The target was lysozyme: MDVSSHQGAVAWPTLWSSGVRWAYAKATEGTYYTNPYHSQQYGGSYDVGMIRGAYHFGTPDTASGAAQADYFVARGGAWSADGRTLPGVLDIEWNPYGDACYGKSPSGMVSWISDFLDRYRELTGRSAVIYTATSWWKQCTGNYAGFASTTPLWIARYASTAGELPAGWSTYTMWQYTSTGPTVGDHDRFNGTVDRVRALATG

The starting nanobody, numbered sequentially along its chain, was: QLQLVESGGGLVQAGGSMRLSCAASRNITDYAMGWHRQAPGKQRELVAKIPYDTGFYADSVKGRFTISRDNTKNTVYLQMNSLKVEDTAVYYCAAGIPREEGVYWGQGTQVTVSS

Predicted complex (target, then binder):
């Protein structure tokens, strides 16, 4: 599952009892926002035994990929080799503030994403995960295939299947399939068992 | 469909103040909100945005403009102080949900700053 400030403080013991075993919590957006509930969400999920990580909402028009990776890692997006911390996620998707592609050409967007991913690896030693929608990826990156060999995919599609994936990915690691349901937050499936989640965390 | 209606525009003297309002037809708690402007012959540009409850601003308006939101009234505001002639534009409210395609736009409100 995944959460942000929209959920506030999360009742982690209840979610654990209902079978939730892994979670992502929003840490940052751009270089200007840190989730005020991040500590409770990131720490609370860990305290009940979950495997958890943090995500960053990318805003390519506000600062470089490297600057946003710096901000993310400094503000709750770091990684630990403890077997229970997932690699950080670049959430790159539809611009909710305006132009769908943040004013970037497809090659400019690919360069921005590459800059974030390279810097995140420099800071943490881990490959970040990309969260995106196939339609956005096609429109705003020109369906670039070059990250698939090194970068796990968290695909967003609210449907009965994950559907067509962005170019280069033959499978997904995680799939966000709804934003509604019996529990708080967004609902996700991992491609595999909890052992696969632990393997992603371990590296 | 989310509908956005801007109001509060008009004519103002340079150095003056003006407050724009953006009324939404539905609850906006989960919406990312922003203000844009388009001067004659120019591209539309972001002026301010409020992802949650903290505003962020273009350099040209930083320190003079303040964005705020009242989710109980489904309304977003832009307080504009120390107005300059170059702030003359049509101002548009925009709303979007992260992870969803598309942004809703209002019809715009004209702000004219005279010297």
């Amino acid at each position: 599952m995944d959460v942000s400030s929209h959920q506030g403080a999360v009742a982690w013991p209840t979610l654990w009892s209902s079978g939730v075993r892994w979670a992502y919590a929003k840490a940052t957006e751009g270089t200007y926002y840190t989730n005020p509930y991040h500590s409770q969400q990131y720490g609370g999920s860990y305290d009940v035994g979950m495997i958890r990580g943090a995500y960053h909402f990318g805003t390519p028009d506000t600062a470089s990929g490297a600057a946003q990776a710096d901000y993310f890692v400094a503000r709750g997006g770091a990684w630990s080799a403890d077997g229970r911390t997932l690699p950080g996620v670049l959430d790159i998707e539809w611009n909710p503030y305006g132009d769908a592609c943040y004013g970037k050409s497809p090659s400019g967007m690919v360069s921005w994403i590459s800059d974030f991913l390279d810097r995140y690896r420099e800071l943490t030693g881990r490959s970040a995960v990309i969260y995106t929608a196939t339609s956005w990826w096609k429109q705003c990156t020109g369906n670039y295939a070059g990250f698939a060999s090194t970068t796990p995919l968290w695909i967003a599609r609210y449907a009965s299947t994950a559907g067509e994936l962005p170019a280069g990915w033959s499978t997904y690691t995680m799939w966000q399939y709804t934003s509604t349901g019996p529990t708080v937050g967004d609902h996700d499936r991992f491609n595999g068992t909890v052992d696969r989640v632990r393997a992603l965390a371990t590296g | 469909q989310l509908q956005l209606v801007e109001s509060g525009g008009g004519l103002v003297q340079a150095g003056g103040s003006m407050r724009l309002s953006c009324a939404a037809s539905r609850n906006i708690t989960d919406y990312a909100m922003g203000w844009h402007r388009q001067a004659p012959g120019k591209q539309r540009e972001l002026v301010a945005k409020i992802p949650y409850d903290t505003g962020f601003y273009a350099d040209s308006v930083k320190g003079r403009f303040t964005i705020s939101r009242d989710n109980t009234k489904n309304t977003v505001y832009l307080q504009m102080n120390s107005l300059k002639v170059e702030d003359t534009a049509v101002y548009y409210c925009a709303a979007g949900i992260p992870r969803e395609e598309g942004v809703y736009w209002g019809q715009g409100t004209q702000v004219t700053v005279s010297s």

Nothing here rests on measurement, as every structure and outcome was predicted.

## Mutant 1: P51E, E101Y

The way I see it, P51E with E101Y was a large loss for predicted binding. In the starting binder, P51 in CDR2 lay against target E29, Y32 and Y97, and E101 in CDR3 against target W94. The mutant could not be placed reliably. A carboxylate beside target E29 may have been repelled, but neither change was tried alone. The starting design remained the parent.

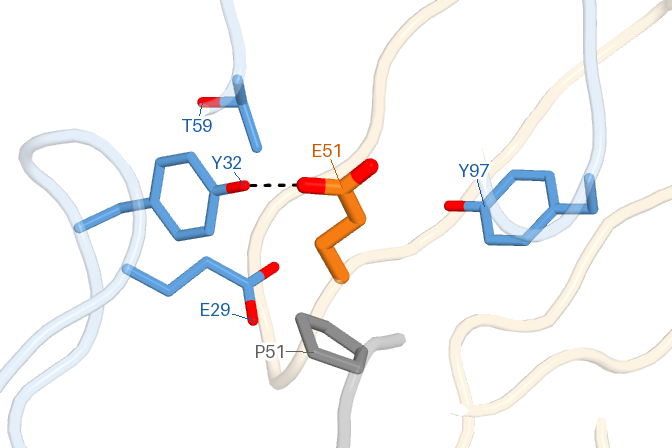
P51E near target E29, Y32 and Y97, with the old side chain gray, the new one orange and target residues blue. Throughout, dashed lines are the polar contacts of just the one model drawn; some don't hold up in repeat predictions, and the text doesn't count them.

## Mutant 2: A32G, I97E

With A32G and I97E, the modelled interaction gained strength over the parent. In CDR3, I97 had only grazed target P96, whereas glutamate formed a hydrogen bond with H6 in a target helix. In CDR1, A32G gave up packing against target P96 and Y97. Binder K49 switched from target Y32 to a salt bridge with target D61, binder Y52 engaged target E29, and binder G96 lost its backbone hydrogen bond to target P96. The credit could not be divided, and both changes were carried forward.

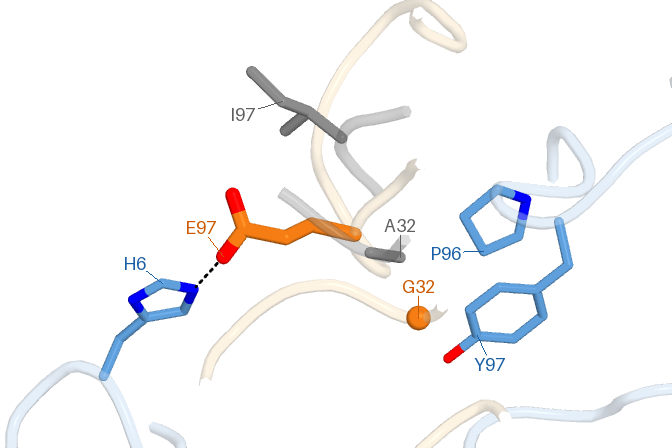
A32G and I97E with target H6, P96 and Y97.

## Mutant 3: G96V

In predicted binding, the G96V mutant was badly impaired. This CDR3 glycine had skimmed target P96 and Y97. Valine packed against both, but binder P98 came away from target F57 and P96, and binder Y52 lost its packing on target E29. The branched side chain probably pushed its neighbors out of position. Glycine stayed.

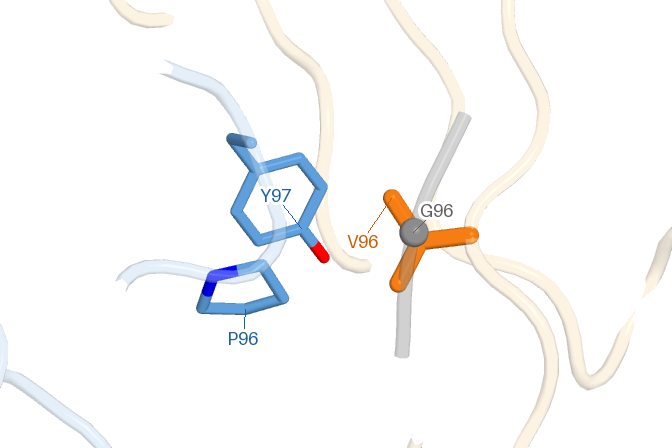
G96V beside target P96 and Y97.

## Mutant 4: Y52H

Under Y52H, the computed affinity moved downward. In CDR2, histidine kept a hydrogen bond to target E29 and still rested on target Y32 and Y33, but no longer packed against E29. The smaller ring may have filled this site less well, and the change was dropped.

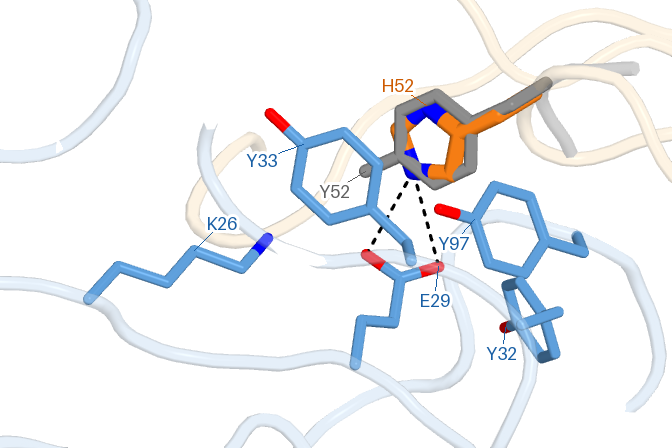
Y52H among target K26, E29, Y32 and Y33.

## Mutant 5: R99E

In the R99E mutant, the predicted interaction was weakened. This CDR3 arginine had formed salt bridges with target D2, D91, E93 and D186. Glutamate found a salt bridge to target K26 and a hydrogen bond to target Y55, but sat close to the negative charge of D91. Its new partners apparently could not make up for reversing the charge in an acidic site. The parent kept arginine.

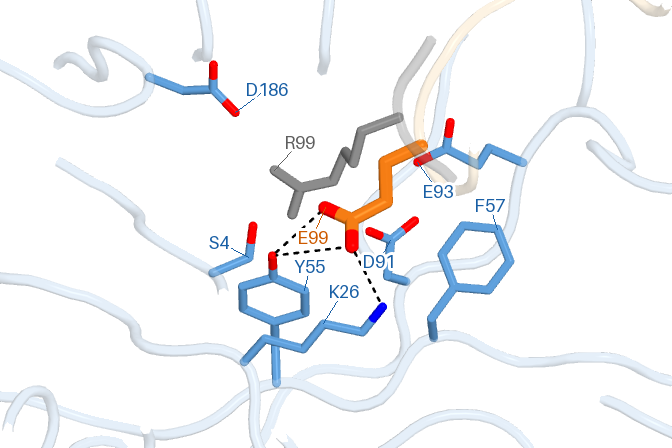
R99E with target K26, Y55, D91, E93 and D186.

## Mutant 6: K49N, G96A, E97Y, R99Q

For K49N, G96A, E97Y and R99Q together, the call on predicted binding was strongly unfavorable. No dependable pose emerged. The changes removed the positive charges facing target D61 and the acidic cluster, replaced the partner of target H6, and added a methyl group beside target P96. Lost salt bridges were a plausible cause, though not an isolated one. Nothing was kept.

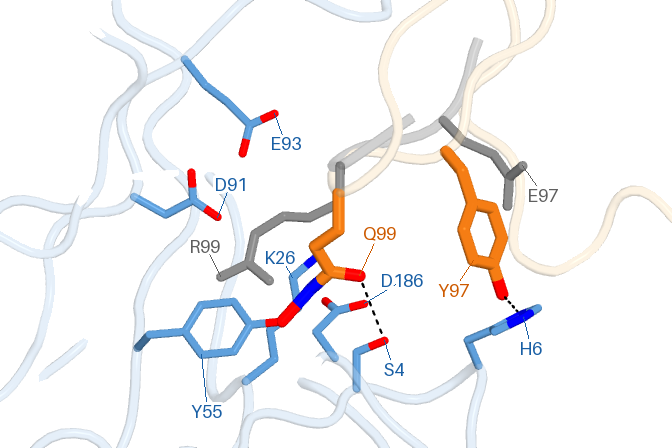
R99Q and E97Y with target H6, D91, E93 and D186.

## Mutant 7: E97W

As I read it, E97W was a loss for predicted binding. Tryptophan lay against target H6 but gave up the hydrogen bond that glutamate had made to it. This suggested that a polar partner for the histidine was worth more here than a large ring, and the binder retained E97.

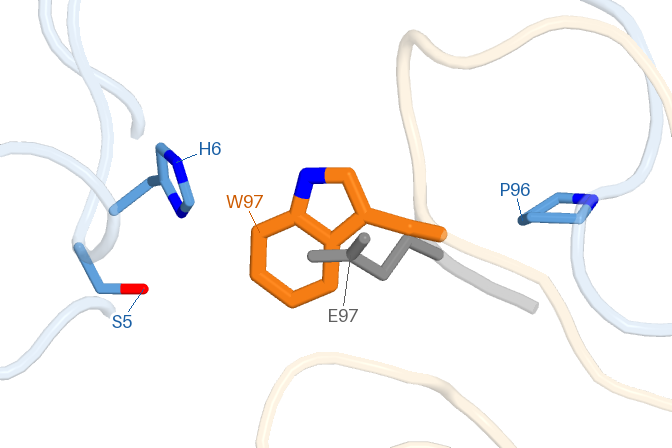
E97W near target S5, H6 and P96.

## Mutant 8: V103M

The interaction made by the V103M mutant was computed to be stronger than the parent's. Valine, late in CDR3, had reached only target P96, while methionine extended along target P96, Y97 and G98. The longer, flexible side chain seemed to cover this loop well enough to outweigh a lost hydrogen bond from binder framework H36 to the backbone of target Y97. This mutant became the parent.

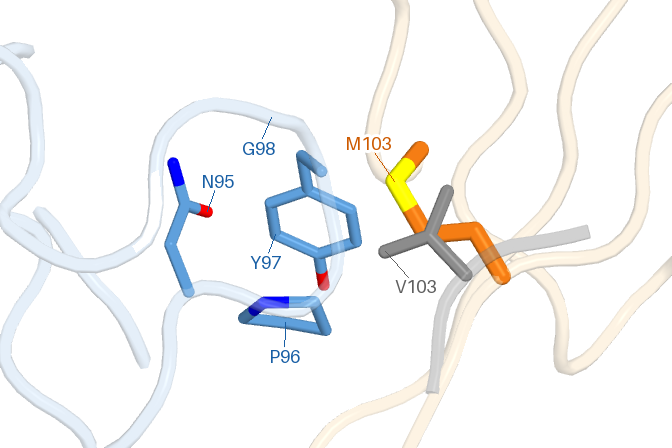
V103M along target P96, Y97 and G98.

## Mutant 9: D30F

Binding-wise, D30F left the prediction essentially unchanged. In CDR1, aspartate had hardly reached target S5, and phenylalanine packed on target S5 and H6. Hydrogen bonds also appeared from binder Y52 to target K26 and from the binder's R99 backbone to target E93. The contacts did not explain why no benefit followed. The parent stood.

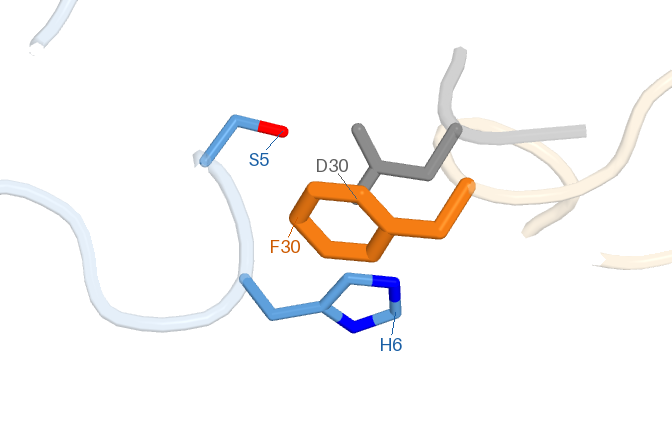
D30F beside target S5 and H6.

## Mutant 10: G32T, E97L, E101R, M103P

Under G32T, E97L, E101R and M103P, the expected affinity fell sharply. Leucine lost the hydrogen bond to target H6, and proline lost methionine's hold on target P96 through G98. Threonine gained packing on target Y97, while arginine found no lasting partner. Binder Y52 also lost its bond to target E29. The losses at binder positions 97 and 103 were likely contributors, given mutants 7 and 8. The set was discarded.

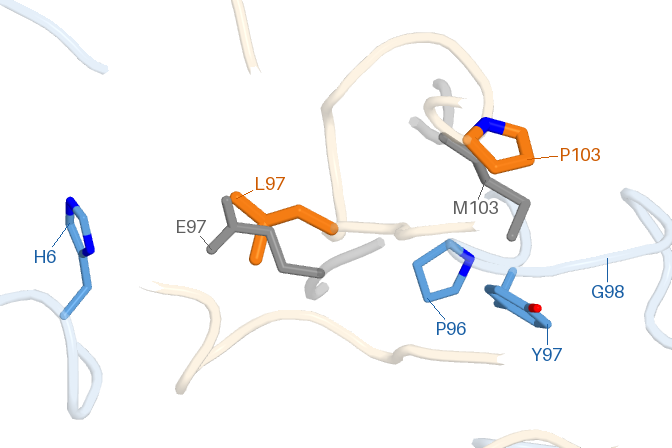
M103P and E97L with target H6, P96, Y97 and G98.

## Mutant 11: G96V

When G96V was made in the parent carrying M103, the modelled interaction was greatly weakened. Glycine had again sat lightly against target P96 and Y97, and this time the valine mutant had no trustworthy placement. The repeat supported the inference that there was little room here, and glycine remained.

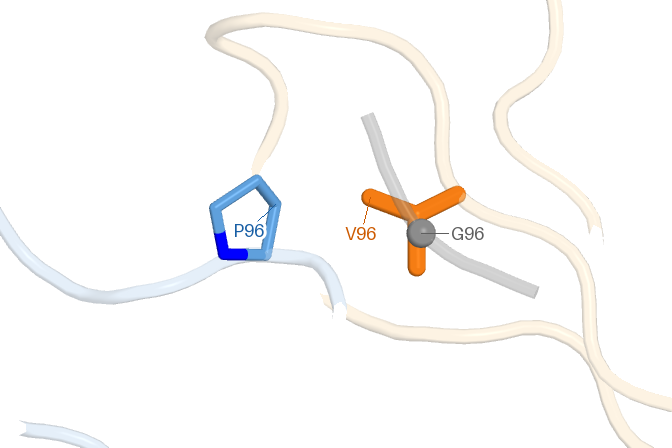
G96V next to target P96.

## Mutant 12: Y52W, F56L, P98D, R99M

The computed verdict on binding for Y52W, F56L, P98D and R99M was strongly unfavorable. Methionine packed against target E93, W94, Y131 and A156 but could not replace arginine's salt bridges. Aspartate traded proline's packing on target F57, P96 and Y97 for a like charge near target E93. In CDR2, tryptophan lost contact with target Y32, and leucine with target T62. A more negative CDR3 probably suited this site poorly, although the effects were not separable. None was adopted.

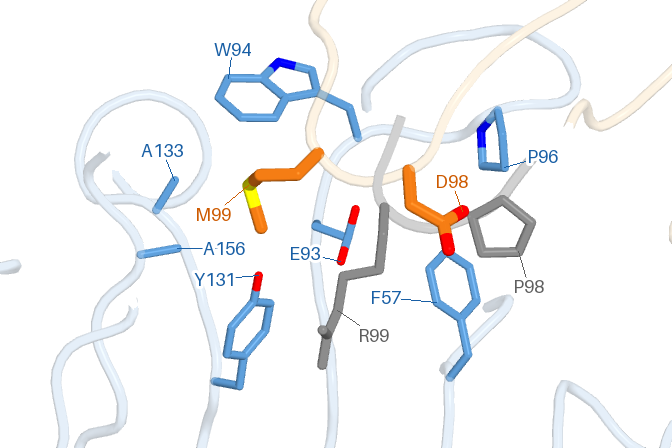
R99M and P98D with target F57, E93, W94, P96 and Y131.

## Mutant 13: T54I

To my eye, T54I was a non-event for predicted binding. Threonine and isoleucine at this CDR2 position both only brushed target Y32, so the added hydrophobic surface apparently went unused. The parent kept threonine.

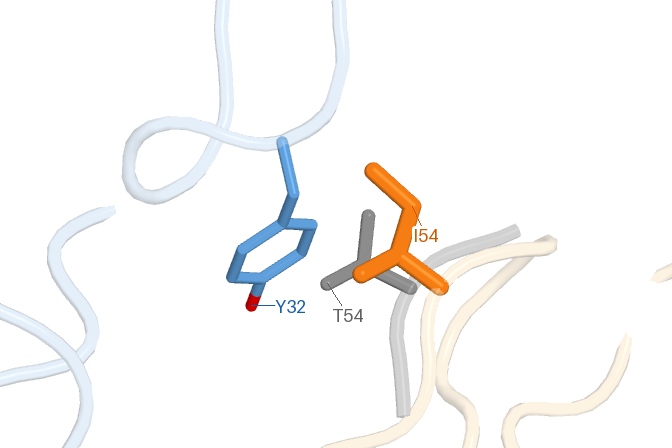
T54I beside target Y32.

## Mutant 14: G32H, K49H, Y52R, R99Y

With G32H, K49H, Y52R and R99Y, the predicted interaction lost much of its strength against the parent. The pose was too uncertain for new contacts to be read. The changes replaced both salt-bridging residues and the tyrosine bonded to target E29, and added bulk near target Y97. Any of these could have contributed, and all were dropped.

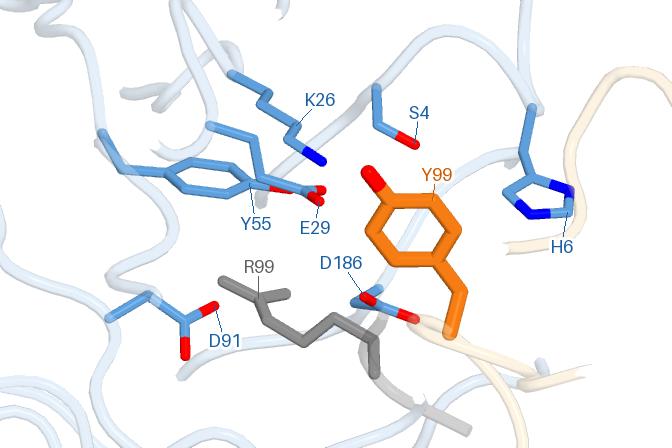
R99Y, laid onto the earlier design's pose, with target K26, Y55, D91 and D186.

## Mutant 15: T29S, D30F, T54V, E101R

In modelled binding, the mutant with T29S, D30F, T54V and E101R was improved. Phenylalanine settled on target S5 and H6, valine on target Y32, and arginine on target W94, where the old side chains had made faint or unsteady contact. Binder position 29 had no stable partner before or after. Since D30F alone had been neutral, the gain may have come from the other changes or from several packing additions acting together. All four entered the new parent.

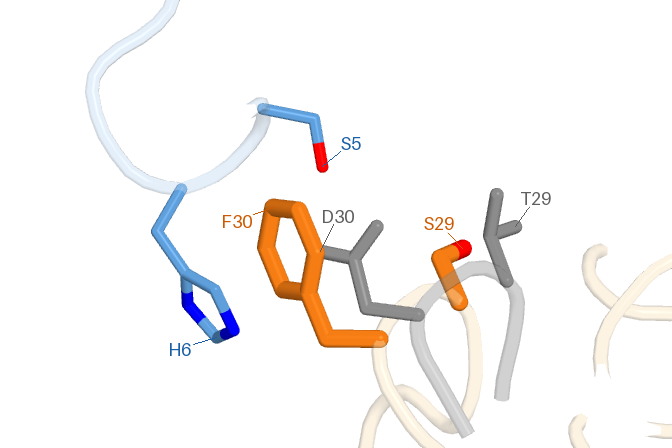
D30F and T29S near target S5 and H6.

## Mutant 16: Y52F, F56I

Under Y52F and F56I, the predicted affinity declined. Phenylalanine preserved the ring's packing but, lacking the hydroxyl, lost hydrogen bonds to target K26 and E29. Isoleucine still met target Y32 and T62. Farther off, binder R99 lost its salt bridge to target D2. The missing hydroxyl seemed the likeliest cause, though F56I could not be cleared. Neither change was kept.

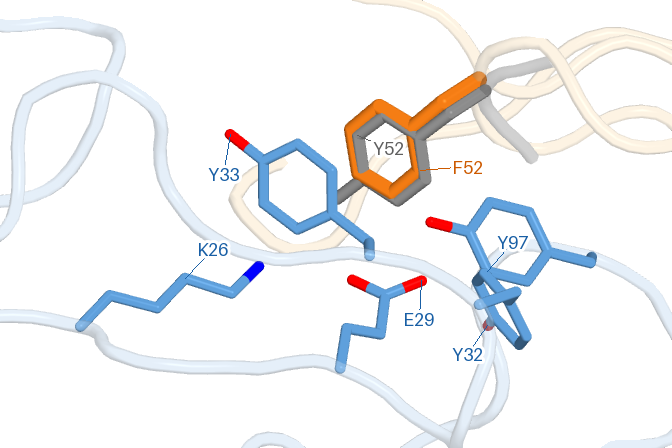
Y52F among target K26, E29, Y32 and Y33.

## Mutant 17: F30Y, D53G, R101Y, M103V

In the mutant carrying F30Y, D53G, R101Y and M103V, the computed interaction was severely weakened. Binder Y30 did not hold target S5 and H6, and G53 lost a faint contact with target Y32, while Y101 still lay on target W94. Valine again reached only target P96, and binder H36 regained its bond to the target Y97 backbone. Undoing V103M probably accounted for part of the loss. The parent was retained.

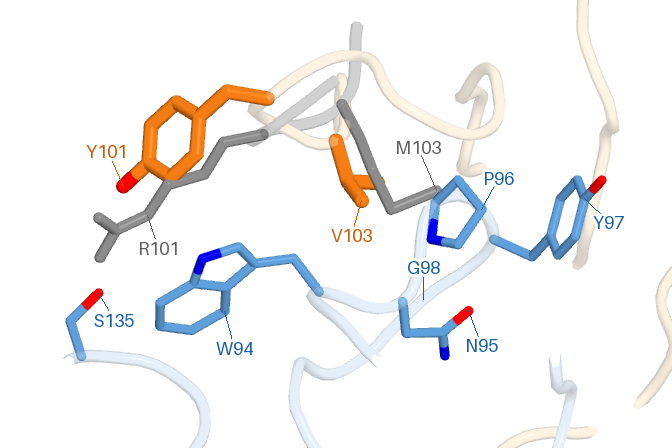
M103V and R101Y with target W94, P96, Y97 and G98.

## The resulting design

Mutant 15 was the best overall and was predicted to bind far better than the start. It carried T29S, D30F, A32G, T54V, I97E, E101R and V103M.

Its sequence was: QLQLVESGGGLVQAGGSMRLSCAASRNISFYGMGWHRQAPGKQRELVAKIPYDVGFYADSVKGRFTISRDNTKNTVYLQMNSLKVEDTAVYYCAAGEPRERGMYWGQGTQVTVSS

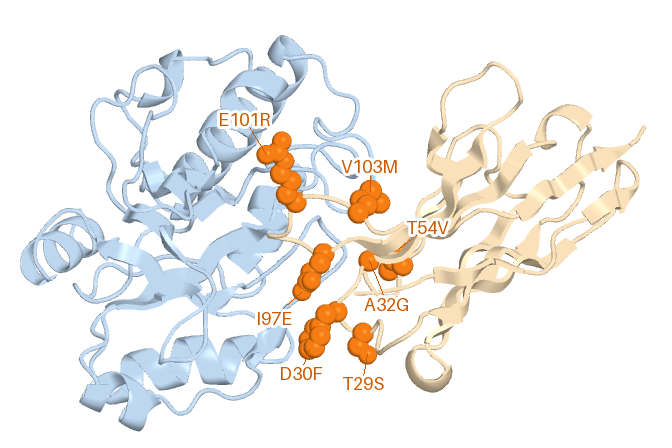
The final complex, with the target pale blue, the binder pale orange and side chains that differ from the start as orange spheres.

## What the predictions favored

The predictions favored arginine at binder position 99, facing target D2, D91, E93 and D186, and tyrosine at binder 52, with its ring against target E29, Y32 and Y33 and its hydroxyl toward target K26 and E29. They preferred a hydrogen-bonding glutamate at binder 97 for target H6, and a long, flexible methionine at binder 103 along target P96 through G98.

Binder K49 supplied a positive charge for target D61, while binder P51, F56 and P98 packed against target aromatic rings. These four were only ever changed alongside other residues, so the case for each was less certain. Binder F30, V54 and R101 added packing, but showed a benefit only as a group that included T29S.

The clearest things to avoid were valine's bulk in place of binder G96, a negative charge facing the target's acidic cluster, and trading a hydrogen bond to target H6 for ring packing. Extra contact alone did not reliably improve predicted binding, particularly when neighboring contacts were lost with it.